The binder covers a patch of helices and neighbouring loops on a bacterial NADPH-dependent FMN reductase-like domain-containing protein, where nonpolar side chains lie among arginines and histidines. All structures and changes in binding described here come from computation, not experiment.

Target sequence: MTTDLLVISASNGENLKLANRFAETGSAQGLTSTVLDLTAVDLPLYTPRQQANQGFPSNLSSLSQQLDAAPRWVLCVPEYNGSIPPVLTSAIAWLSVQGNDFRRLFNGRPIAMATYSGGGGHTVLTALRLQLAHLGAHVVGRQLVSNSGKPAQDSSIEDLILRLQNIPYHPLG

Starting minibinder, 67 residues: SNSVDGFTVEDAFALVRAFARLAKDLPGFDEDIFVELQVEFLKDHFGDDVDLTEDEMAEYFRAVVRS

Helix 1 of the binder lies against the target's helical residues Thr126, Arg129, Leu130, Ala133 and His134. Helix 2 follows the target loop from His138 to Gln143 and reaches Arg163. Each variant is built on the template, the best design so far, which is initially the starting sequence.

## Variant 1: E40K

Glu40, in binder helix 2, forms a salt bridge with target Arg163 and a hydrogen bond to the backbone of Gly141. With lysine in its place, predicted affinity decreases sharply. No reliable pose emerges, but the charge reversal probably turns attraction to Arg163 into repulsion. The template keeps Glu40.

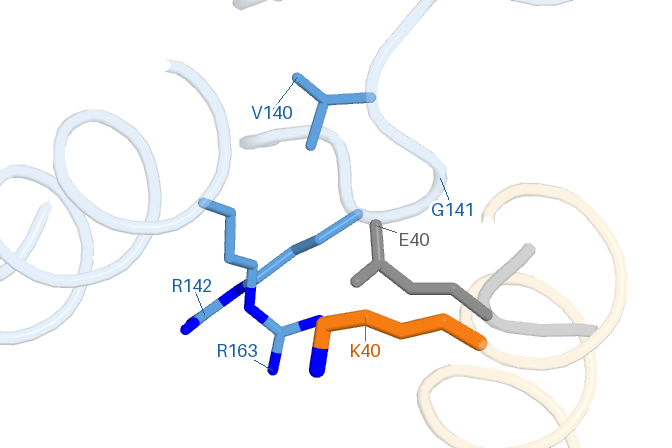
E40K laid onto the template's pose, with the old side chain gray, the new one orange and target residues, including Gly141 and Arg163, blue. Throughout, dashed lines are the polar contacts of just the one model drawn; the text goes by what most predictions agree on, which may be fewer bonds.

## Variant 2: L37R

Arginine replaces Leu37, a helix 2 residue resting on target His138, Val139, Val140 and Ile167. This variant is expected to be a much weaker binder and is set aside. Its placement is uncertain; a long cation likely suits neither these largely nonpolar neighbours nor the arginine-rich surface around them.

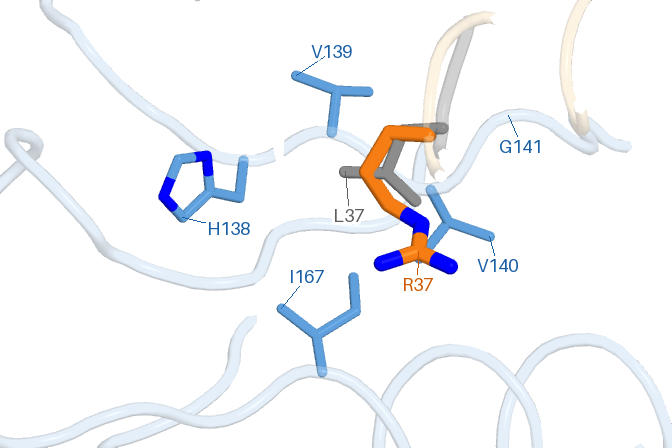
L37R beside target His138, Val139, Val140 and Ile167.

## Variant 3: F41D

Phe41 of helix 2, which lies against target Arg129 and Gly141, becomes aspartate. The substitution is predicted to destabilize the complex severely, so Phe41 stays. There is no dependable structure to inspect. Although aspartate could in principle pair with arginine, it apparently cannot replace the ring's broad packing surface.

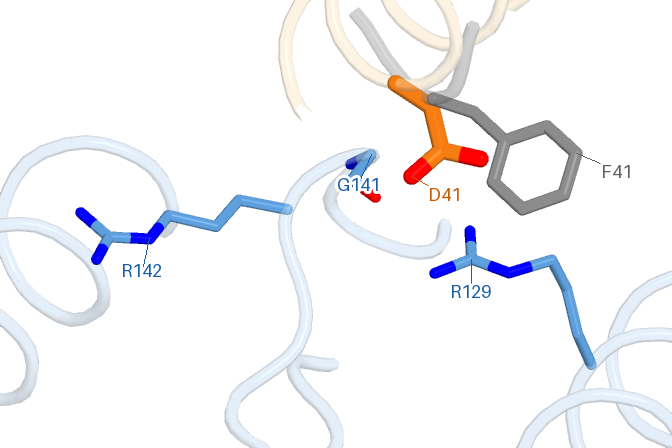
F41D laid onto the template's pose, near target Arg129, Gly141 and Arg142.

## Variant 4: L37V

Valine shortens binder Leu37, the side chain touching target His138 to Val140 and Ile167. The variant ranks lower and is dropped. It cannot be placed with confidence. Valine remains nonpolar, but it branches next to the backbone, which may unsettle helix 2 or fit awkwardly against the target loop.

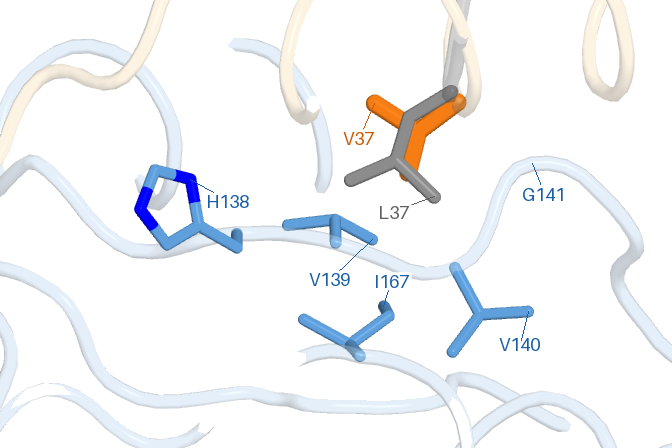
L37V with target His138 to Gly141 and Ile167.

## Variant 5: F41Q

Glutamine takes the place of the binder's Phe41 ring, which contacts target Arg129 and Gly141. Predicted affinity decreases, leaving the template unchanged. The pose is unresolved. A neutral amide costs less than aspartate does, yet both results suggest that this site prefers a large nonpolar face.

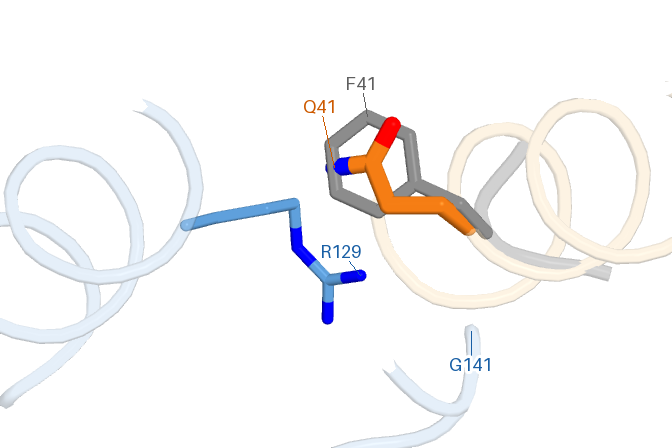
F41Q next to target Arg129 and Gly141.

## Variant 6: A23Y

Ala23, in binder helix 1, only grazes target Ala133 and here becomes tyrosine. The substitution is predicted to be damaging and is not kept. Without a trustworthy pose, the cause is unclear; this template may have trouble accommodating the ring together with its polar hydroxyl.

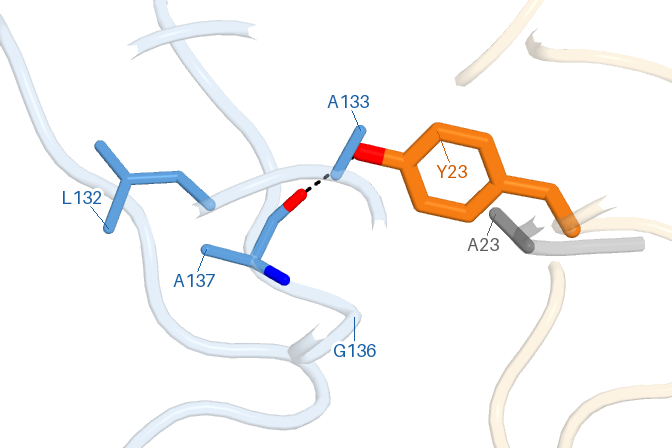
A23Y near target Leu132, Ala133, Gly136 and Ala137.

## Variant 7: L37K

Binder Leu37, in contact with target His138, Val139, Val140 and Ile167, is changed to lysine. The variant ranks far lower, and leucine remains. No convincing arrangement of the complex is found. The resemblance to L37R points to a long, positively charged side chain as the shared problem.

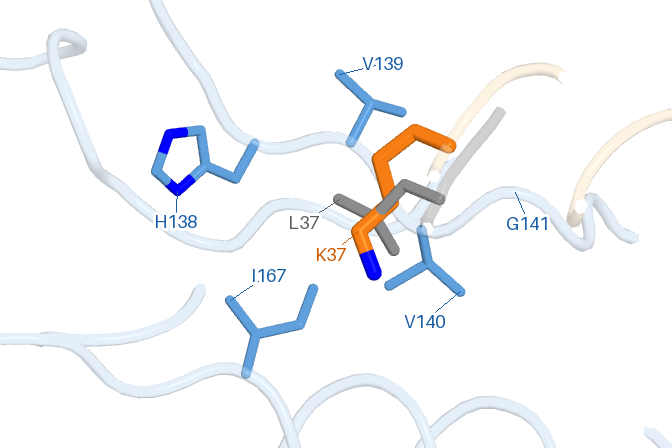
L37K alongside target His138 to Gly141 and Ile167.

## Variant 8: L26Q

Leu26 sits in the loop after binder helix 1 and leans on target Arg103. With glutamine there, predicted affinity is about the same, and the template stands. Gln26 keeps that contact and adds a hydrogen bond to Arg103, while binder Gly28 loses its backbone hydrogen bond to target His138. The gain and loss may offset each other.

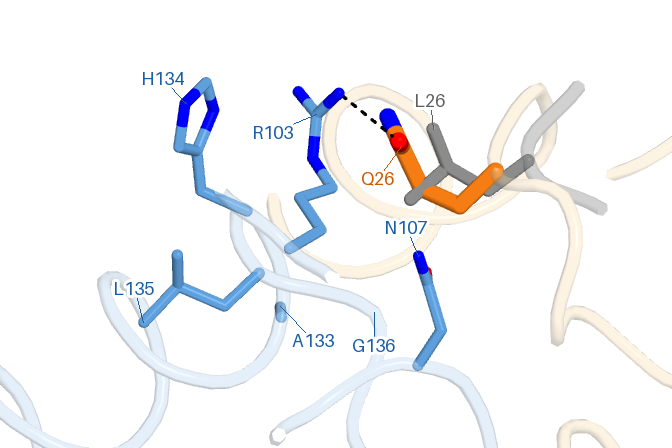
L26Q among target Arg103, Asn107 and His134.

## Variant 9: L26G

Glycine removes the side chain with which binder Leu26 touches target Arg103. The variant is expected to be a stronger binder and becomes the template. Gly26 hardly reaches Arg103, and the bond from binder Gly28 to target His138 is again lost, but binder Leu22 and Ala23 now rest on target Ala133. A more flexible loop may let helix 1 settle in a way that leucine and glutamine do not.

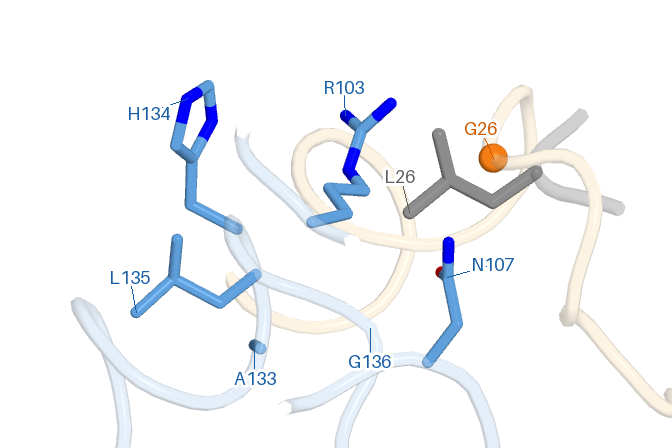
L26G with target Arg103, Asn107 and Ala133 to Gly136.

## Variant 10: F19M

Methionine replaces Phe19, the helix 1 residue covering target Arg129, Leu130 and Ala133. Predicted affinity increases, and the substitution joins L26G in the template.

Met19 keeps the same partners. Binder Leu15 gains contact with target Leu130 and binder His45 hydrogen-bonds to target Gln143, although Leu22 and Ala23 ease away from target Ala133. A flexible nonpolar chain plausibly fills the site while letting the helices adjust.

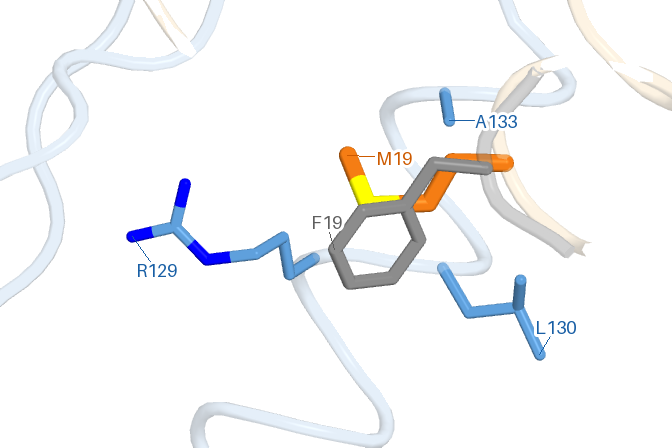
F19M against target Arg129, Leu130 and Ala133.

## Variant 11: H45L

His45 of binder helix 2, which touches target Gln143 and hydrogen-bonds to it, becomes leucine. This is predicted to stabilize the complex and is carried forward.

Leu45 gives up Gln143 and only brushes target His122, so its own contacts do not explain the gain. Elsewhere, binder Val4 meets His122, and binder Glu40 hydrogen-bonds to the backbone of target Arg142. The benefit may come from a shift in how the binder sits.

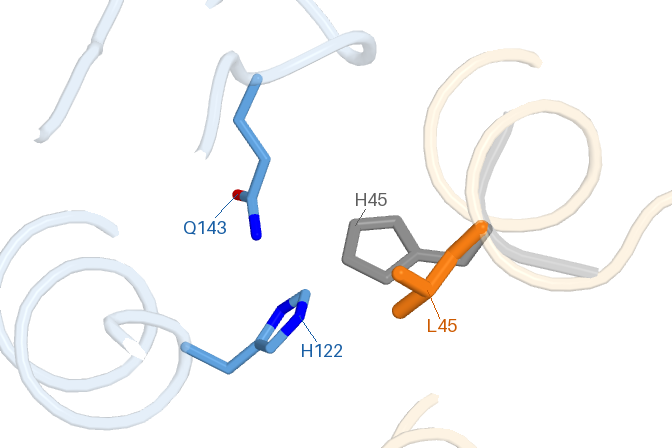
H45L near target His122 and Gln143.

## Variant 12: L22Q

Glutamine is substituted for Leu22, which extends from helix 1 onto target Leu130 and His134. The variant ranks about level with the template and is not adopted. Gln22 hydrogen-bonds to His134, but both it and binder Leu15 lose their packing with Leu130. A polar contact seems to compensate for lost nonpolar ones.

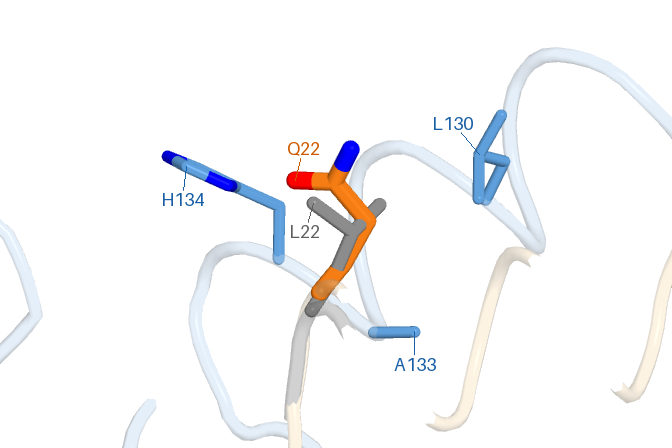
L22Q beside target Leu130, Ala133 and His134.

## Variant 13: E40Y

Binder Glu40 now contacts target Gly141, bonds to the Arg142 backbone and pairs with Arg163. Replacing it with tyrosine is predicted to be highly damaging, so glutamate stays.

Tyr40 lies against those same residues and hydrogen-bonds to Arg163, but the salt bridge and backbone bond disappear, as does a salt bridge from binder Asp44 to target Arg142. Taken with E40K, this suggests that negative charge matters more here than contact area.

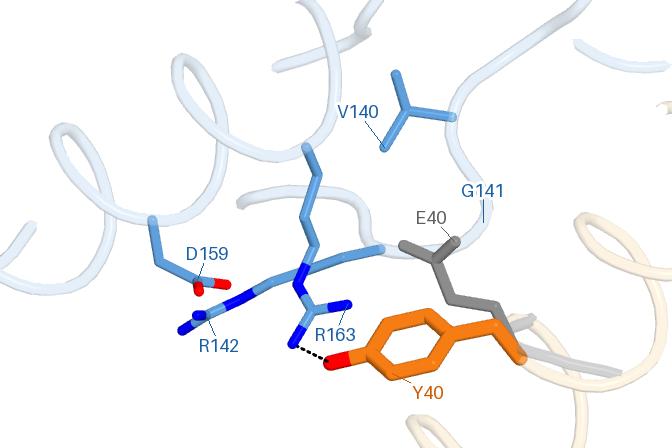
E40Y with target Gly141, Arg142, Asp159 and Arg163.

## Variant 14: L37A

Binder Leu37, touching target His138 and Ile167 in the current template, is trimmed to alanine. The substitution is predicted to be tolerated, with no clear gain, and leucine is retained.

Ala37 makes only glancing contact with target Val139 and Gly141, so leucine's bulk appears dispensable. Valine's earlier penalty may therefore reflect shape or poor helix formation more than size, though it comes from a different template.

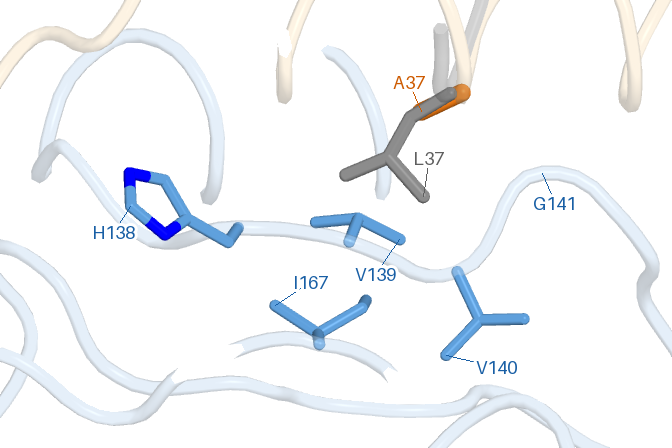
L37A facing target His138 to Gly141 and Ile167.

## Variant 15: G28A

Gly28, in the binder loop, skims target Asn107, Gly108, His138 and Leu172. Changing it to alanine leaves predicted affinity essentially unchanged, and the template keeps glycine. Ala28 settles against Asn107, and binder Ala23 regains its packing with target Ala133. These small contacts probably add too little to matter.

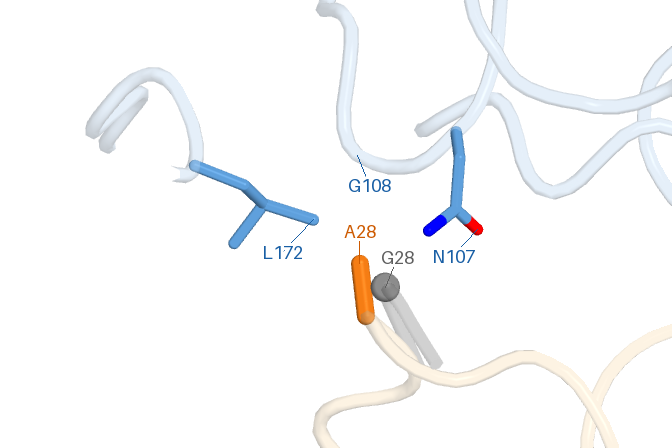
G28A near target Asn107, Gly108 and Leu172.

## Variant 16: A23F

Phenylalanine replaces Ala23 of helix 1, which lightly touches target Ala133. The variant is expected to bind about as well as the template, which stays in place.

Phe23 spreads over target Ala133, Gly136, Ala137 and His138, and binder Asp30 gains a backbone hydrogen bond to His138. The contacts do not explain the lack of benefit. A ring can evidently fit, so tyrosine's penalty may stem from its hydroxyl or from the earlier template.

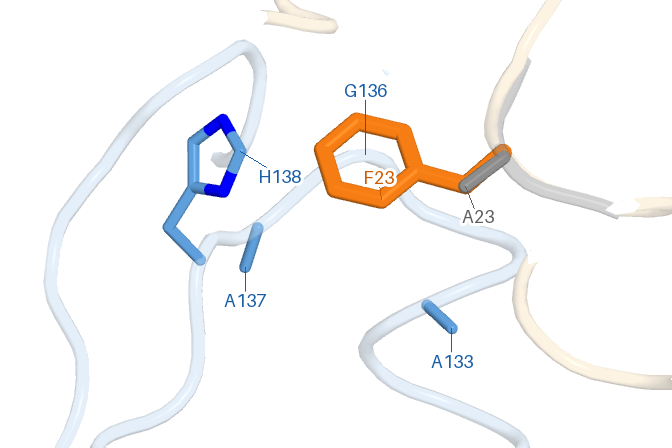
A23F against target Ala133, Gly136, Ala137 and His138.

## The final design

The best design is variant 11, carrying L26G, F19M and H45L. It ranks far higher than the start, and its interface is predicted with confidence.

Final sequence: SNSVDGFTVEDAFALVRAMARLAKDGPGFDEDIFVELQVEFLKDLFGDDVDLTEDEMAEYFRAVVRS

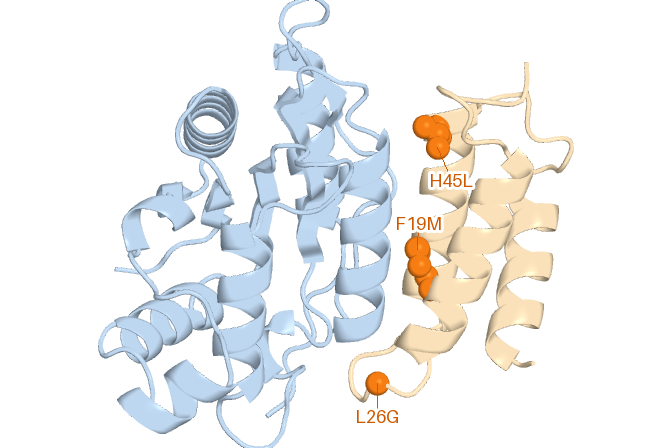
The whole final complex, with the target pale blue, the binder pale orange and the side chains that differ from the start as orange spheres.

## What this target wants from a binder

Along helix 2, the predictions favor acidic residues facing the target's arginines. Binder Glu40 pairs with target Arg163 and bonds to the loop backbone; Asp44 pairs with target Arg142, though it is never varied. Binder Phe41 supplies a broad nonpolar face against target Arg129 and Gly141. Position 37 accepts leucine or alanine, both uncharged and well suited to helices.

Along helix 1, the modelled interface rests on nonpolar Leu15, Met19 and Leu22, covering the target helix from Thr126 to His134. Methionine is preferred to phenylalanine at 19, and glutamine is tolerated at 22. Glycine at 26 and leucine at 45 are also favored, probably for their effect on contacts elsewhere.

The predictions argue against lysine or tyrosine at binder position 40, aspartate or glutamine at 41, and positive charge at 37. Valine at 37 and tyrosine at 23 are also disfavored, at least in the starting design. Extra hydrogen bonds or packing at positions 22, 23, 26 and 28 do not by themselves raise predicted affinity.